# Mutations in a minibinder against the toxin HicA

Target, toxin HicA: MTRRQKLIEKAMNNPAGIRFKELCLLAEHMGFQKRGGKGSHVVYERDGVEEILTFQDHKGMAKPYQVKQMLAVIEKYRLGERE

Starting minibinder, 94 residues: DLPPLTPEERARAARNLAKVSRQLVRLGREPPSPDVEELQDAALFALEEFAEQMSDRGEREELLRLIAEMARAVKAGDERRLERTARRMRAALQ

This is the structural model for those sequences.
Amino acid sequence: MTRRQKLIEKAMNNPAGIRFKELCLLAEHMGFQKRGGKGSHVVYERDGVEEILTFQDHKGMAKPYQVKQMLAVIEKYRLGERE
Amino acid sequence: DLPPLTPEERARAARNLAKVSRQLVRLGREPPSPDVEELQDAALFALEEFAEQMSDRGEREELLRLIAEMARAVKAGDERRLERTARRMRAALQ
């Protein structure tokens, strides 16, 4: 099981237990690029994905709904299905 | 503040503004909830972030004004105003 797949499973099982940096890493593994950010916020974008993702760092943790949004986007576009 | 954008960088910022404006319009059609409100705030943040990347001051100020109008439309639940303002922003980017 790849590091990416382990993180997806962790996020699915416990969205509230995902650290902010883990969510950012997951987005980057899925081909998103950081396109902006200020303070505790970062903005991610990917060609071929309509959604722009904004994540917030809350004392080192990601917000659960942002984790759920990332997972929904992964499923909608079938991201990461290539090895 | 920022160095002049290359044409490619400006085109990407404009494209991303268009994406987020469409995202905000779609969210405006969702039933109200704390999760939807959070996504709306995130979309508005992203719009401001991309507008701030524009090197031309006049363009930046106009975009920020339009974004403020979109924020008011979101708060009012005014779907038609949101759609019109988003269309005006996309036209200004052409």

The site on HicA centres on strands bearing Arg35, His41, Val43, Glu45 and Thr54, with loops around Gly37 and Ile52 and a helix carrying Tyr65. Binder helix 1 offers basic side chains to the target's acidic residues, while helix 2 runs from target Tyr65 across the strands.

All structures here come from modelling, and effects on binding are computed from them rather than measured. Each trial mutates the binder and is compared with the baseline, the best design so far.

## Trial 1: valine in place of Lys19

This helix 1 mutation makes predicted binding far weaker. Binder Lys19 forms a salt bridge with target Glu45, hydrogen-bonds to the backbone of Val49, and lies against Glu50 and Ile52. The variant cannot be placed reliably, but short, uncharged valine presumably cannot supply those polar links.

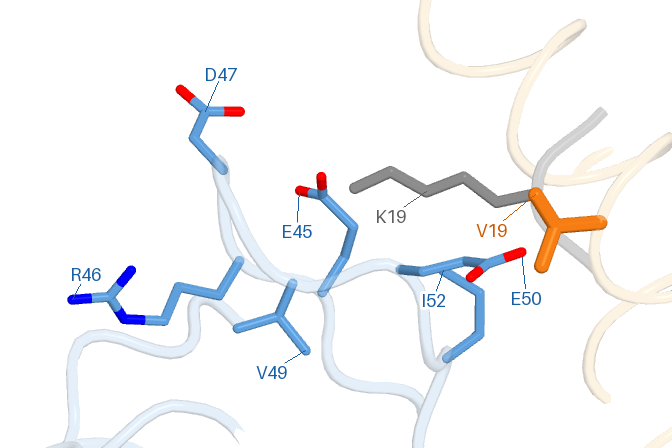
Valine in place of Lys19 near target Glu45, Val49 and Ile52, with the old side chain gray, the new one orange and target residues blue. Each close-up shows one of several predicted models, with close polar atoms joined by dashes; the text follows the consensus of the predictions, so the two can differ.

## Trial 2: serine in place of Asn16, tyrosine in place of Phe50

The modelled interface deteriorates sharply. In binder helix 1, Asn16 rests against target Glu45 and Ile52, whereas serine only hydrogen-bonds to Glu45. In helix 2, tyrosine keeps phenylalanine's contacts with target Arg35, Val43 and Ile52 and also bonds to Glu45. Binder Glu49 loses touch with target Gly37. New hydrogen bonds may not repay the cost of taking polar groups out of water.

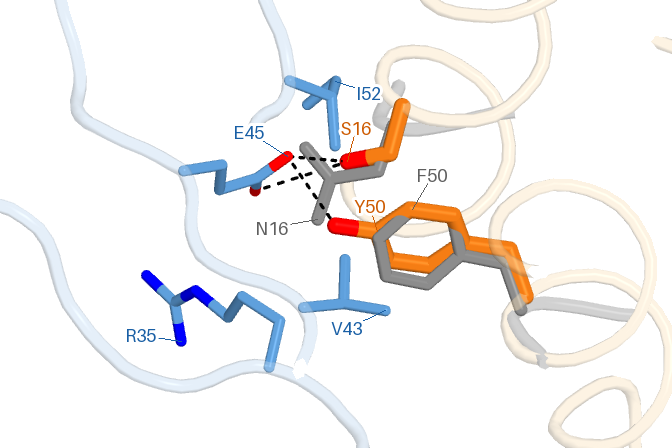
Serine in place of Asn16 and tyrosine in place of Phe50, near target Arg35, Val43, Glu45 and Ile52.

## Trial 3: arginine in place of Asp35, isoleucine in place of Phe45

These helix 2 mutations are predicted to be very harmful together. Arginine, like aspartate, lies against target Tyr65. Binder Phe45 spans target Lys38, His41 and Val43, but isoleucine reaches only His41. Lost ring coverage is a plausible cause, although the charge reversal may contribute.

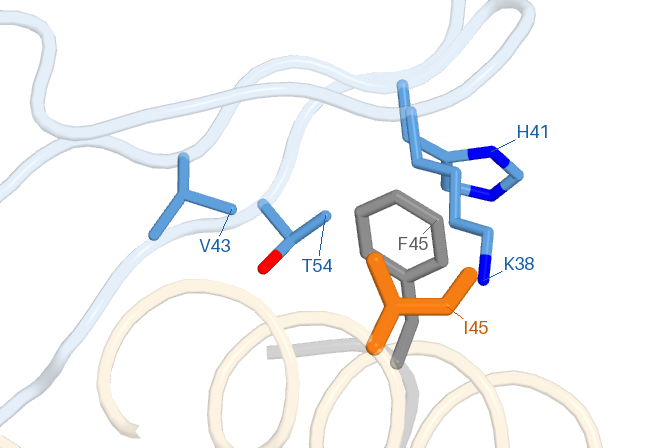
Isoleucine in place of Phe45, near target Lys38, His41 and Val43.

## Trial 4: tyrosine in place of Phe50

Alone, this mutation has a strongly negative predicted effect, and no dependable arrangement of the complex emerges. Binder Phe50 covers the nonpolar target residues Val43 and Ile52, where a hydroxyl probably fits poorly. The tyrosine could therefore suffice to explain trial 2.

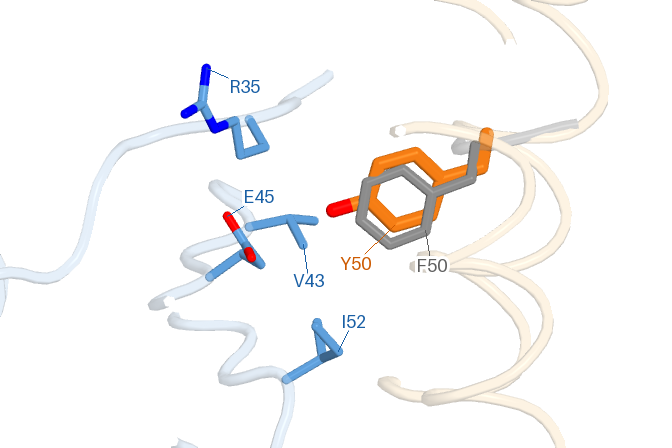
Tyrosine in place of Phe50, near target Arg35, Val43 and Ile52.

## Trial 5: phenylalanine in place of Gln23, serine in place of Ala46

Predicted binding is much weaker. Gln23, in binder helix 1, hydrogen-bonds to the backbone of target Ile52, while phenylalanine merely grazes target Gln69. In helix 2, serine trades alanine's contact with target Val43 for a hydrogen bond to Thr54. Either loss could matter.

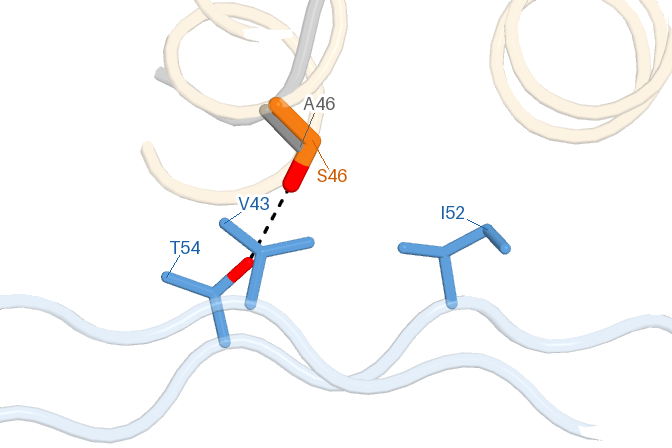
Serine in place of Ala46, near target Val43, Ile52 and Thr54.

## Trial 6: alanine in place of Glu37, tyrosine in place of Phe45

The modelled interface improves, and both helix 2 mutations enter the baseline. Tyrosine keeps the ring against target His41 and Val43, adds contact with Gly37, and hydrogen-bonds to the backbone of Lys38. Binder position 37 has no lasting target contact before or after, though alanine may stabilize the helix. Neither mutation can be credited alone.

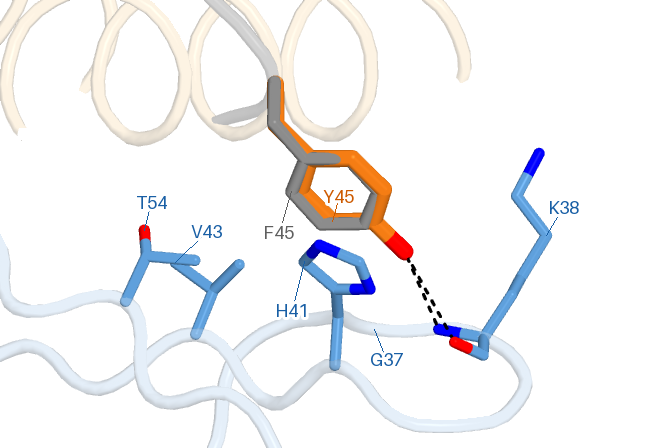
Tyrosine in place of Phe45, near target Gly37, Lys38, His41 and Val43.

## Trial 7: tyrosine in place of Asn16

This mutation is predicted to be highly deleterious. Tyrosine keeps asparagine's neighbours and reaches target Arg35, but the binder shifts. Binder Arg12 and Lys19 lose packing with target Arg35 and Glu50, respectively, and binder Ala42 loses its backbone hydrogen bond to target Thr54. The ring seems too bulky, despite gains that include a salt bridge from binder Asp35 to target Lys63.

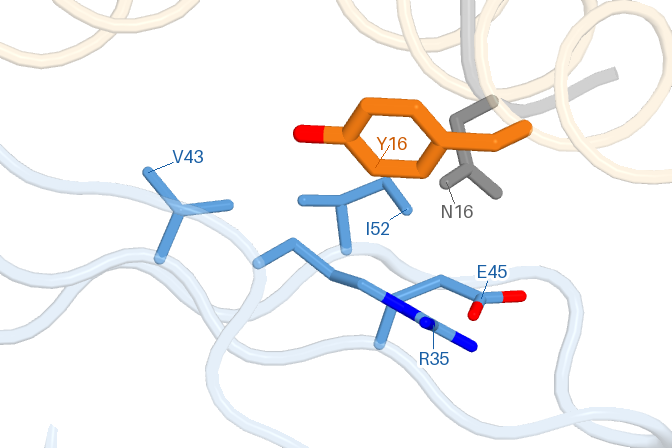
Tyrosine in place of Asn16, near target Arg35, Glu45 and Ile52.

## Trial 8: glycine in place of Glu38

Predicted binding is stronger, and glycine joins the baseline. This helix 2 position gives up a salt bridge with target Lys63 and gains a hydrogen bond from its backbone to target Tyr65. Removing the side chain may allow a closer approach, outweighing both the lost bridge and binder Asn16's lost contact with target Ile52.

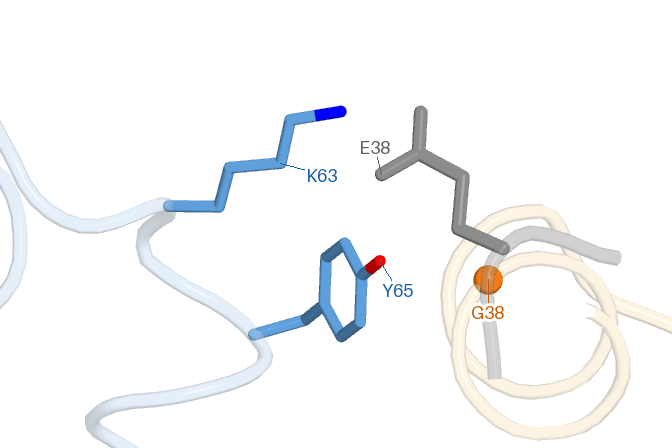
Glycine in place of Glu38, near target Lys63 and Tyr65.

## Trial 9: histidine in place of Tyr45

The predicted effect is strongly negative. In the baseline, binder Tyr45 covers target Gly37, His41, Val43 and Thr54 and bonds to the Lys38 backbone. Histidine retains only His41, and binder Glu49 exchanges its salt bridge with target Lys38 for a bond to that residue's backbone. Like isoleucine, histidine appears too small for this surface.

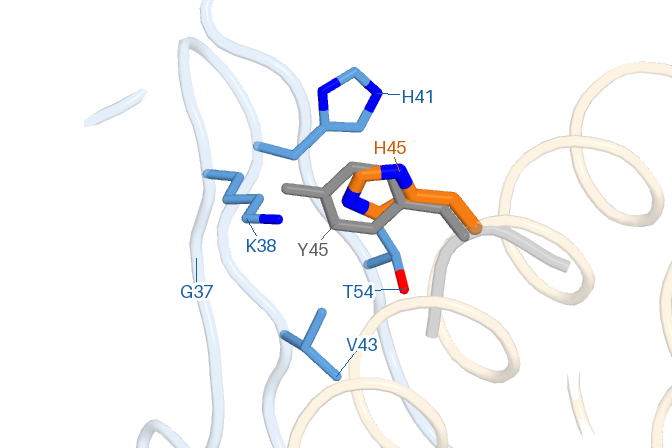
Histidine in place of Tyr45, near target Gly37, His41, Val43 and Thr54.

## Trial 10: tyrosine in place of Val20, valine in place of Arg26

This helix 1 pair makes predicted binding far weaker and leaves the binder's placement uncertain. Tyrosine may crowd target Ile52, against which binder Val20 fits, and valine cannot reproduce binder Arg26's salt bridge with target Glu50.

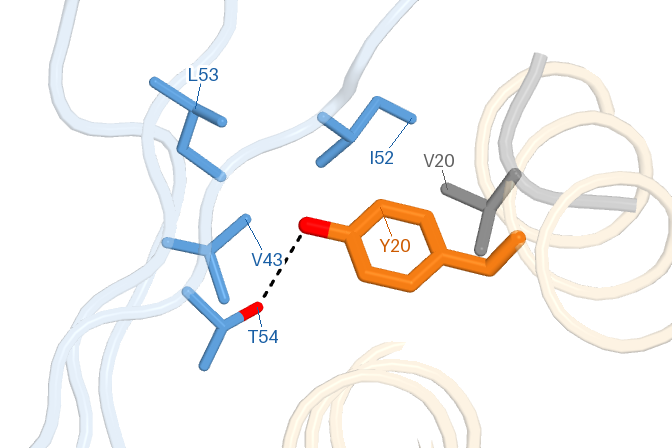
Tyrosine in place of Val20, near target Val43, Ile52 and Thr54.

## Trial 11: tyrosine in place of Asp35

The modelled interface deteriorates greatly. Both side chains lie against target Tyr65 from binder helix 2, so the contacts do not explain the result.

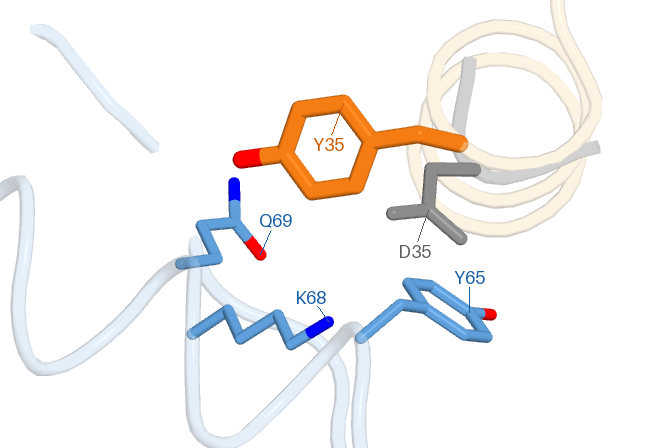
Tyrosine in place of Asp35, near target Tyr65, Lys68 and Gln69.

## Trial 12: glycine in place of Ala42, phenylalanine in place of Leu66

The pair is predicted to be beneficial and is carried forward. In binder helix 2, glycine sheds alanine's packing against target Thr54 but keeps the backbone hydrogen bond, perhaps easing a tight fit. Binder position 66, in helix 3, has no persistent target contact with either residue, though phenylalanine might improve internal packing. Their contributions cannot be separated.

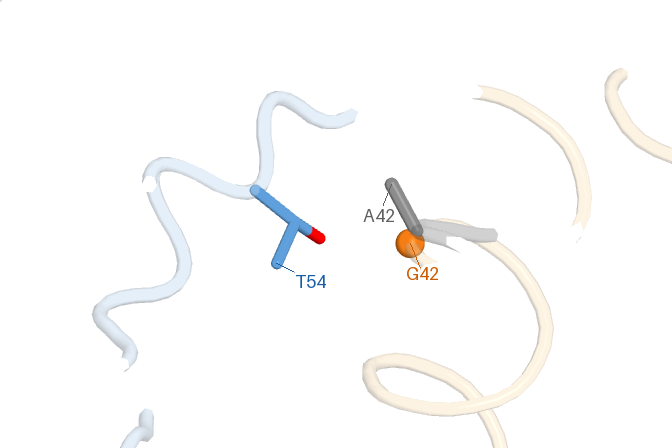
Glycine in place of Ala42, near target Thr54.

## Trial 13: glutamate in place of Arg26

This charge reversal is predicted to be neutral, so the baseline keeps arginine. Binder Arg26 now only brushes target Glu50, and glutamate makes no stable contact. Although binder Gln23 loses packing with target Ile52, position 26 appears peripheral.

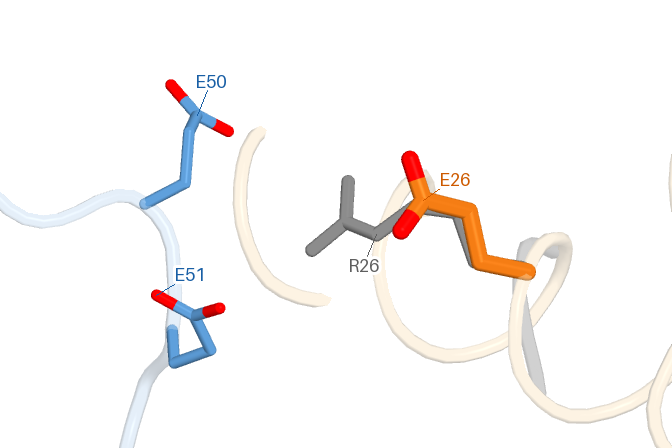
Glutamate in place of Arg26, near target Glu50 and Glu51.

## Trial 14: methionine in place of Gly38, tyrosine in place of Glu49

Together these helix 2 mutations are predicted to be very harmful. Methionine touches target Lys63, Tyr65 and Gln66 but lacks glycine's backbone hydrogen bond. Tyrosine exchanges glutamate's contacts with target Gly37 for packing against Arg35 and Gly36 and a bond to the Arg35 backbone. Elsewhere, binder Arg12 loses packing with target Arg35, and binder Lys19 loses its links to target Glu45 and Arg46. The added bulk may disturb the fit of helix 1.

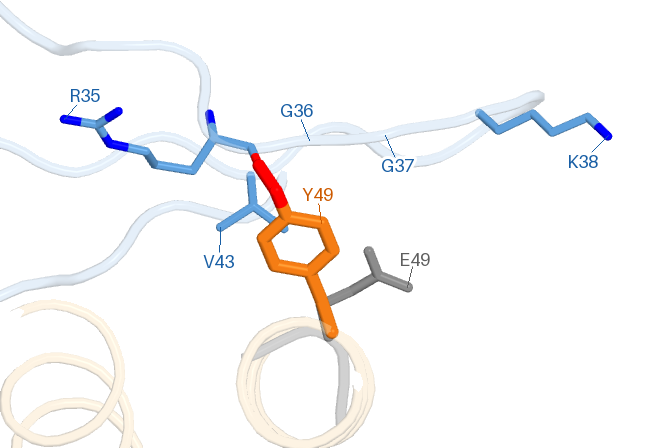
Tyrosine in place of Glu49, near target Arg35, Gly36 and Gly37.

## Trial 15: glycine in place of Lys19, proline in place of Arg26

Predicted binding becomes far weaker. Neither new residue engages the target, so lysine's salt bridge, hydrogen bonds and packing disappear. Binder Asn16 regains target Ile52, but binder Gly38 and Leu39 lose their links to target Tyr65 and Gln69, respectively. Trial 1 suggests that losing lysine is costly, and both replacements may also destabilize helix 1.

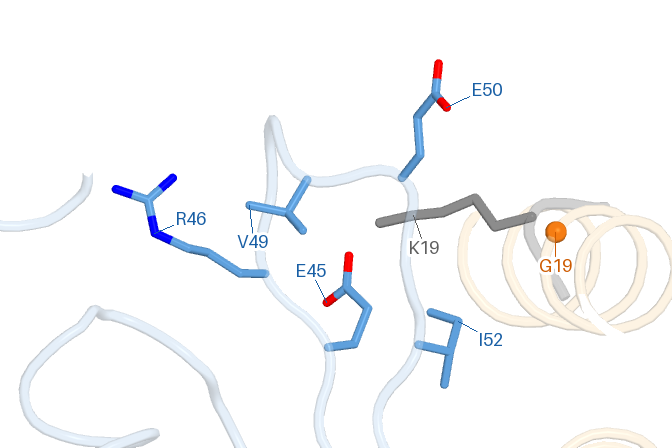
Glycine in place of Lys19, near target Glu45, Arg46, Val49 and Ile52.

## Trial 16: glutamine in place of Glu30, phenylalanine in place of Tyr45

Predicted binding is about the same, and the baseline stands. Binder position 30, in a loop, makes no lasting target contact either way. Phenylalanine preserves tyrosine's packing and touches target Lys38 without hydrogen-bonding to it. The ring thus seems to matter more than the hydroxyl, which cautions against crediting that hydrogen bond for trial 6.

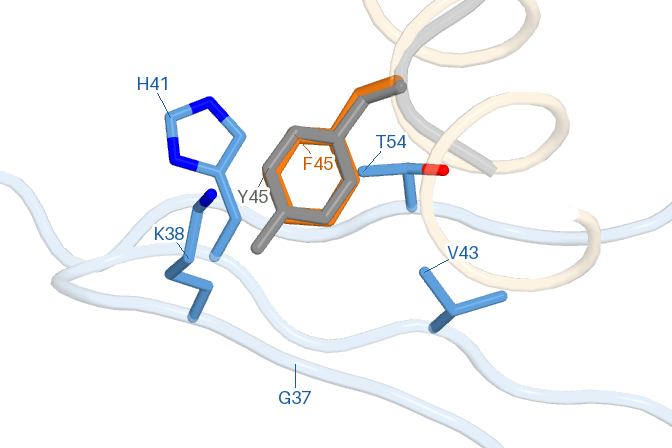
Phenylalanine in place of Tyr45, near target Lys38, His41 and Val43.

## The design with Ala37, Gly38, Gly42, Tyr45 and Phe66

The best design is the baseline from trial 12, with far stronger predicted binding than the start and a confidently modelled interface.

Final sequence: DLPPLTPEERARAARNLAKVSRQLVRLGREPPSPDVAGLQDGALYALEEFAEQMSDRGEREELLRFIAEMARAVKAGDERRLERTARRMRAALQ

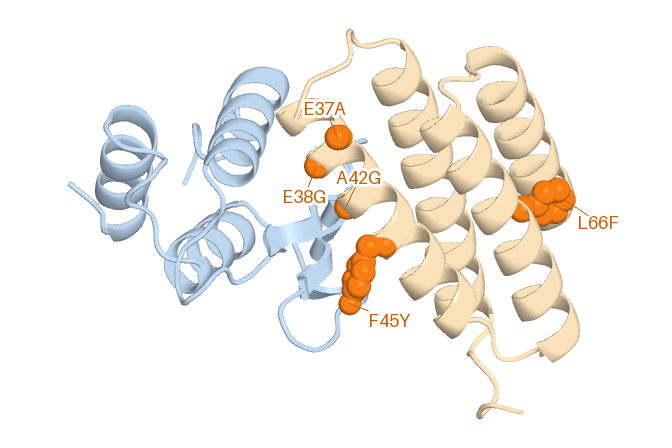
The final complex, with HicA pale blue, the binder pale orange and side chains that differ from the start as orange spheres.

## What HicA wants from a binder

On binder helix 1, the predictions favor the long, positive Lys19, which reaches target Glu45 and nearby backbone. Binder Arg12, never varied, pairs with target Glu45 and Asp47. Compact Asn16 is preferred to tyrosine, while Val20 and Gln23, varied only in paired mutations, meet target Ile52.

On binder helix 2, they favor tyrosine or phenylalanine at 45, over target His41 and Val43, and phenylalanine at 50, over target Val43 and Ile52. Glycine suits binder position 38, and possibly 42, where the backbone bonds to target Tyr65 and Thr54, respectively.

The predictions argue against removing binder Lys19, shrinking the ring at 45, adding a hydroxyl at 50, or placing tyrosine at 16 or 35. Extra contacts from larger side chains are not expected to help when they displace existing ones.